# A nanobody against a tyrosine phosphatase domain protein

The binder covers a largely helical surface of the target, Tyrosine specific protein phosphatases domain-containing protein, along with adjoining loops and a neighboring patch of strands. The surface mixes nonpolar side chains with a few charged ones.

Target sequence: MSGYPPGPFEIQWALVDELAKSPRPGYPERQGIGTDEVDVWIEKIRGMGIKSIICFLSDDQLPFYSGLPSGLIQYYRDAGFDVAHIPEDDYKTPPLSEEGVRESVTSFERLQKPVLVHCSAGLARTGMAIDAILFS

Starting nanobody: EVQLVESGGGLVQPGGSLRLSCAASGYSISTLAMGWYRQAPGKGREFVAAILGYDRFLYADSVKGRFTISRDNSKNTVYLQMNSLRAEDTAVYYCAARRSGETGPDYWGQGTQVTVSS

Numbering is sequential along each chain and follows no antibody scheme. All structures here are predictions, and the binding outcomes are computed from them rather than measured. Each candidate is made from, and compared with, the best design so far, called the parent.

## The helical surface under CDR2 and CDR3

The first candidate changes L to Y at position 58 in CDR2, where leucine rests against target V101, V105 and A132. It is predicted to bind much more weakly, and no reliable pose emerges. This small nonpolar patch may suit leucine better than a long ring with a hydroxyl.

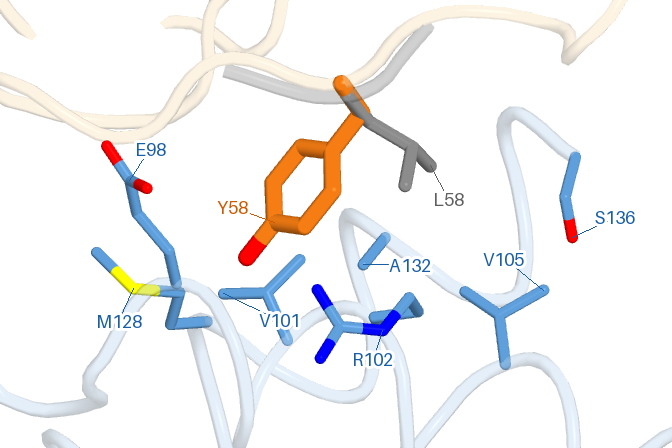
L to Y at position 58, overlaid on the parent's pose near target V101, V105 and A132, with the old side chain gray, the new one orange and target residues blue. Dashes in these pictures mark polar contacts in a single prediction; the text goes by what most predictions agree on, which may be fewer bonds.

In CDR3, R98 lies against target L134 and F135. Changing R to H at position 98 is predicted to diminish binding sharply, leaving the pose uncertain. Histidine probably lacks the reach to cover these residues as arginine does.

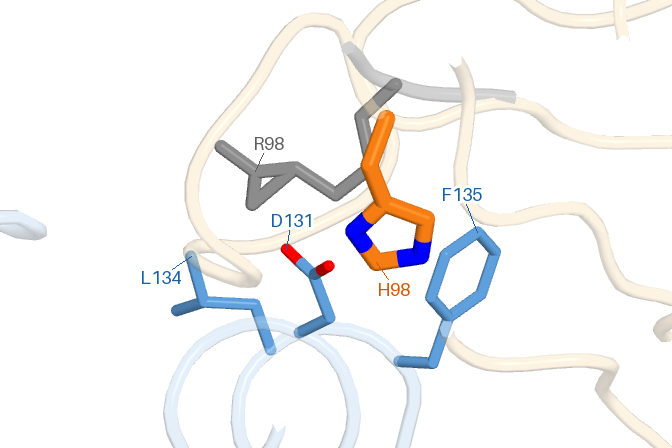
R to H at position 98, overlaid on the parent's pose near target D131, L134 and F135.

The next candidate combines L to K at position 52, F to L at position 57 and G to R at position 101. L52 touches target V101, D131 and A132, F57 has no steady contact, and the G101 backbone hydrogen-bonds to target K21 and D131. Predicted binding is about the same, and the parent stays. The pose differs, however: K52 meets target F135 and hydrogen-bonds to the backbone of target S136, while L57 and R101 make no lasting contact. The tie therefore says little about their fit in the original pose.

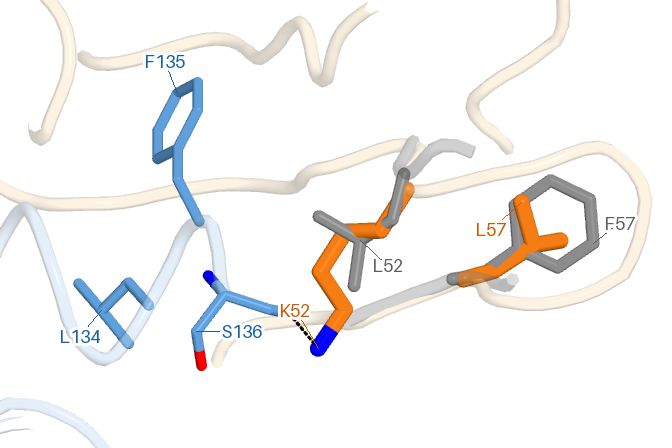
L to K at position 52 and F to L at position 57, with the old binder overlaid on the new pose near target L134, F135 and S136.

Another candidate makes only G to R at position 101, the residue whose backbone bonds to target K21 and D131. It is predicted to bind far more weakly and has no dependable pose. A positive charge may be unwelcome so close to the target's lysine.

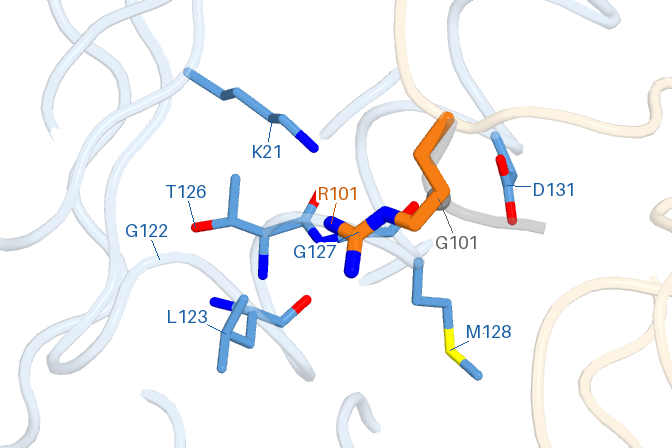
G to R at position 101, overlaid on the parent's pose near target K21, G127, M128 and D131.

Next come Y to W at position 54, L to Y at position 58 and T to L at position 103. Y54 covers target T93, P94, P95 and M128, L58 sits on its nonpolar patch, and T103 touches target A14. Together they are predicted to diminish binding greatly, with no clear pose. Y58 was already poorly tolerated alone, so the other substitutions cannot be judged here.

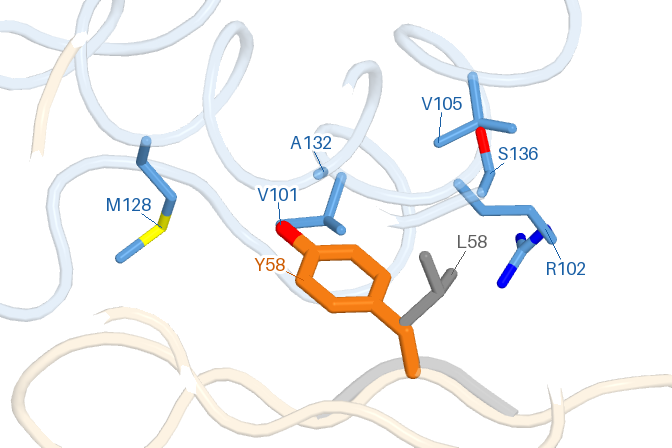
L to Y at position 58, overlaid on the parent's pose near target V101, V105 and A132.

## CDR2 and the surface around target M128

Binder R56 lies along target P94, S97, E98, V101 and M128 and hydrogen-bonds to the backbone of target L96. With R to W at position 56, the nanobody is predicted to bind more weakly, and its placement is uncertain. A rigid indole probably cannot reproduce both arginine's extended packing and its hydrogen bond.

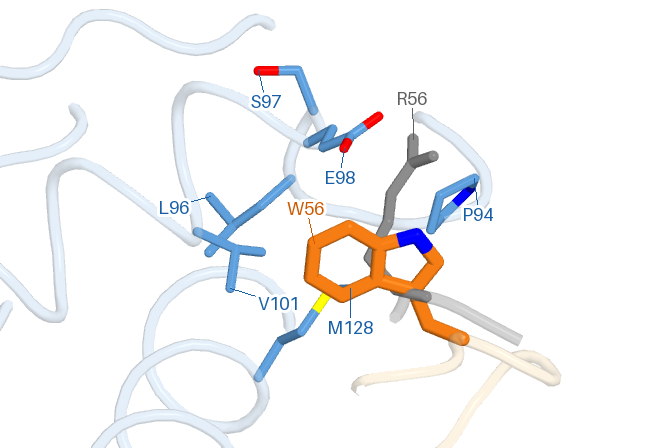
R to W at position 56 beside target P94, L96, E98, V101 and M128.

The substitution G to A at position 53 alters a residue that only grazes target M128. It is predicted to boost binding, and this candidate becomes the parent. A53 still only grazes M128, and binder Y54 loses its contact with that methionine. The contacts do not explain the gain, though alanine may stiffen the loop.

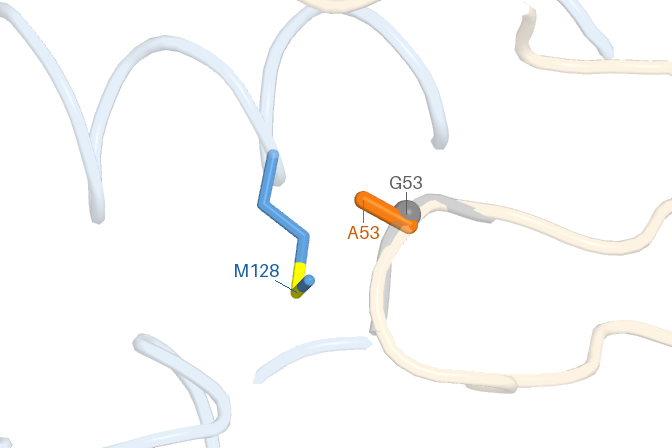
G to A at position 53 beside target M128.

## The helix bearing target D131 and F135

One candidate joins L to F at position 52, A to D at position 96 and S to K at position 100. L52 now rests on target D131 and A132, while A96 brushes target F135 and S100 brushes target D131. Much weaker binding is predicted, and no convincing pose forms. Crowding at position 52 or a charge beside the target's phenyl ring could contribute, but the effects cannot be separated.

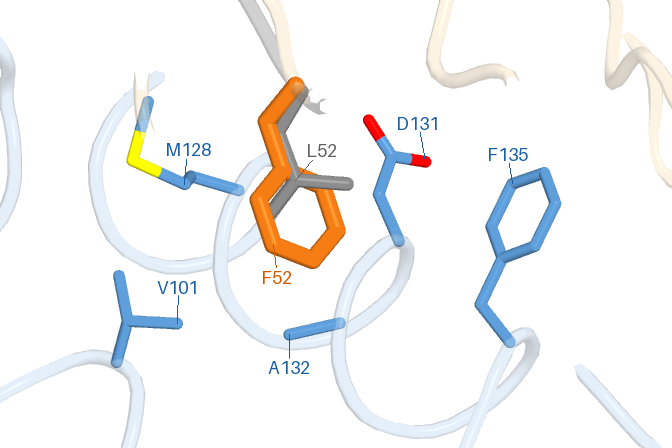
L to F at position 52, overlaid on the parent's pose near target D131, A132 and F135.

Changing R to Q at position 98 again replaces the arginine lying on target L134 and F135. This candidate is predicted to bind far more weakly and lacks a reliable pose. Glutamine, like histidine, is shorter than arginine and lacks its steady positive charge, either of which may matter near target D131.

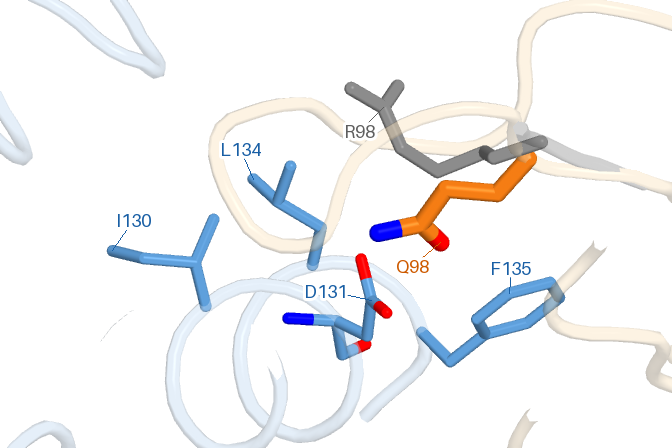
R to Q at position 98, overlaid on the parent's pose near target D131, L134 and F135.

The substitution G to R at position 101 recurs in the A53 parent, where the glycine backbone bonds to target D131. It is again predicted to diminish binding severely, with the pose unresolved. The site appears no more hospitable to arginine than before.

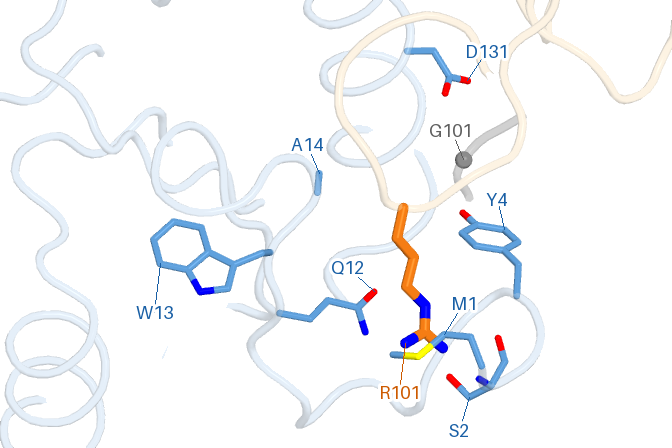
G to R at position 101, overlaid on the parent's pose near target Q12, W13, A14 and D131.

The following candidate carries A to Y at position 97, R to K at position 98 and E to K at position 102. A97 just reaches target F135, R98 covers target L134 and F135, and E102 skims target D131. It is predicted to bind much more weakly, with no trustworthy pose. Losing arginine is a plausible cause, but the accompanying substitutions prevent a verdict on lysine alone.

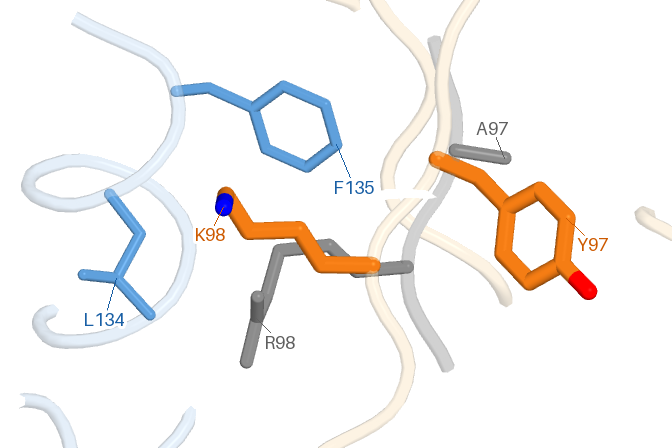
R to K at position 98 and A to Y at position 97 beside target L134 and F135.

Binder S100 makes only glancing contact with target D131. Changing S to Y at position 100 is predicted to diminish binding. Y100 finds no steady partner. Binder R98 gains packing and a salt bridge with D131, but binder A33 loses its contact there and G101 loses its backbone hydrogen bond. The ring may unsettle the loop.

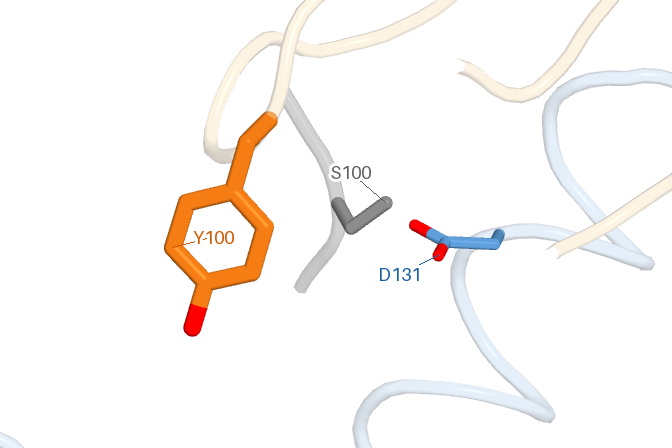
S to Y at position 100 beside target D131.

The substitution D to F at position 106 replaces a CDR3 residue with no steady target contact. The candidate is predicted to bind much more tightly and becomes the parent. F106 packs against target L134 and F135, and binder R98 forms a salt bridge with target D131, although binder L58 loses target V105. The ring likely buries exposed nonpolar surface, and removing the aspartate may also free R98 to pair with the target.

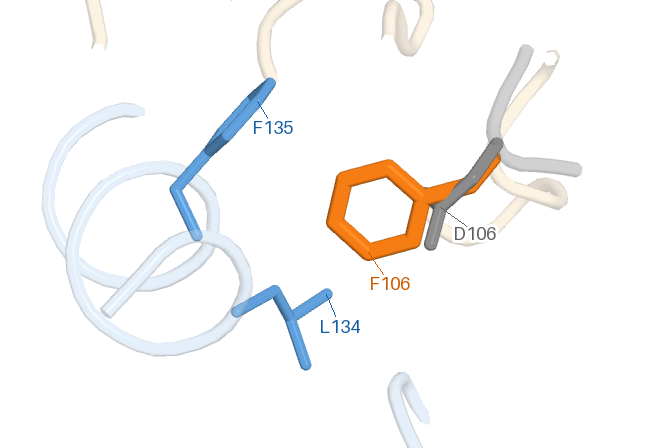
D to F at position 106 beside target L134 and F135.

With S to M at position 100, the serine grazing target D131 is replaced in this new parent. Weaker binding is predicted. Methionine also only grazes D131, so the contacts offer no explanation, although both larger side chains tried here fare worse than serine.

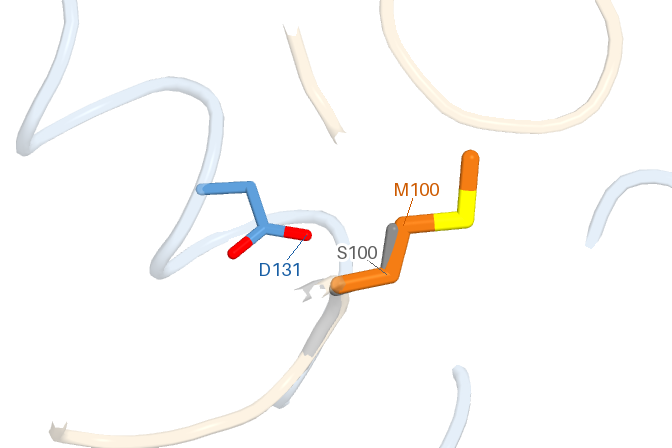
S to M at position 100 beside target D131.

## The target's loops and strand patch

The next substitution is G to F at position 101, whose backbone bonds to target K21 and D131 in this parent. Predicted binding is essentially unchanged, and the parent is kept. F101 retains the D131 bond, loses the K21 bond and packs against target P95, A124, G127 and M128. The new packing may simply offset that loss. Since a ring fits, size alone is unlikely to explain the arginine results.

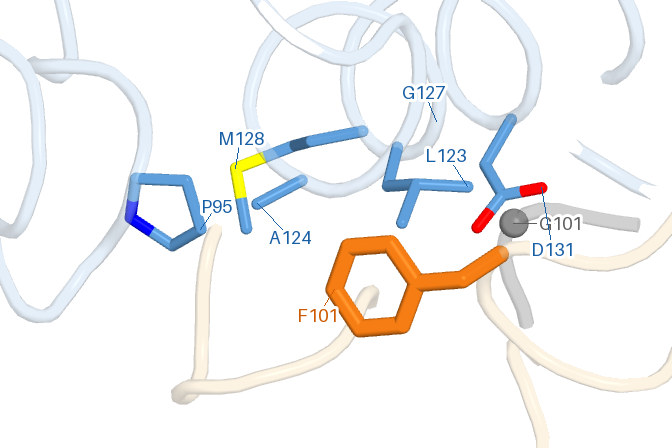
G to F at position 101 beside target P95, A124, G127, M128 and D131.

A further candidate combines I to V at position 29, G to F at position 101 and T to L at position 103. I29 in CDR1 has no steady contact, G101 makes the same backbone bonds, and T103 hydrogen-bonds to target Q12 and touches target A14 and K21. The combination is predicted to bind more tightly and becomes the parent.

V29 stays off the target, F101 packs as before, and L103 lies across target Q12, A14 and K21, while binder A33 loses target D131. Leucine may cover the strands better than threonine, but the gain cannot be assigned to one substitution, and F101 alone was neutral.

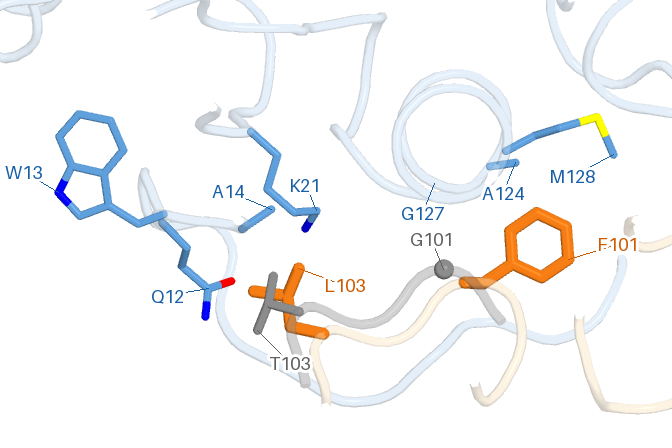
G to F at position 101 and T to L at position 103 beside target Q12, A14, K21, A124, G127 and M128.

Changing Y to G at position 54 removes the ring lying on target T93, P94 and P95. Predicted binding holds about level, and the parent remains. G54 only brushes P94. Binder A33 regains target D131, while binder R98 loses target L134 and F101 loses target A124. The tyrosine's packing apparently adds little in this parent.

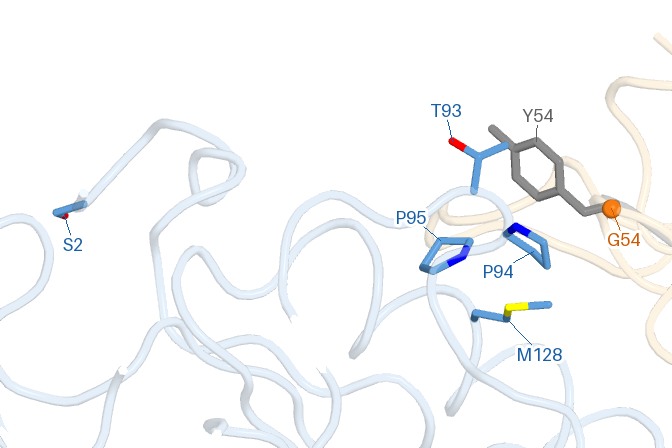
Y to G at position 54 beside target T93, P94 and P95.

## The complete interface

The best design carries V29, A53, F101, L103 and F106. It is predicted to bind much more tightly than the starting nanobody, with a confidently modelled interface.

Final nanobody: EVQLVESGGGLVQPGGSLRLSCAASGYSVSTLAMGWYRQAPGKGREFVAAILAYDRFLYADSVKGRFTISRDNSKNTVYLQMNSLRAEDTAVYYCAARRSFELGPFYWGQGTQVTVSS

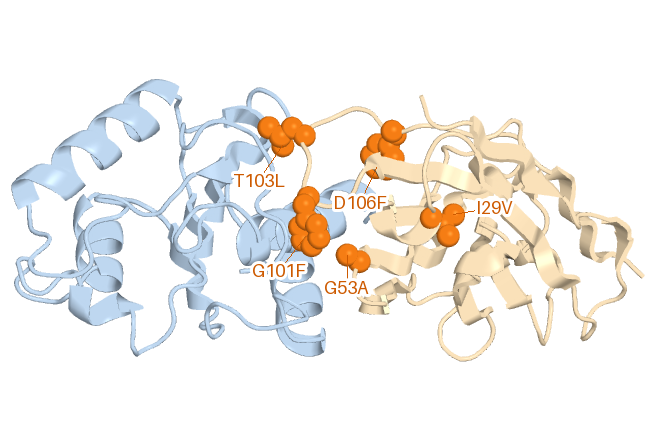
The whole final complex, with the target pale blue, the binder pale orange and side chains that differ from the start shown as orange spheres.

The predictions favor a binder that surrounds target F135. Binder A33, Y37, F47 and A50 all meet it, with Y37 also bonding to its backbone, though these positions were not varied. Arginine at position 98 and an aromatic ring at position 106 cover both target L134 and F135, and F106 gives the largest predicted gain.

In CDR2, the models favor keeping nonpolar L52 and L58 against the target's helices, alanine at position 53, and R56 for its reach and hydrogen bond. Y54 appears dispensable. In CDR3, they favor a small residue at position 100 and a position 101 backbone that bonds to target D131, whether glycine or phenylalanine. F101 and L103 are favored as a set with V29.

The predictions argue against tryptophan at binder position 56, tyrosine at 58, histidine or glutamine at 98, bulky side chains at 100 and, in this pose, arginine at 101.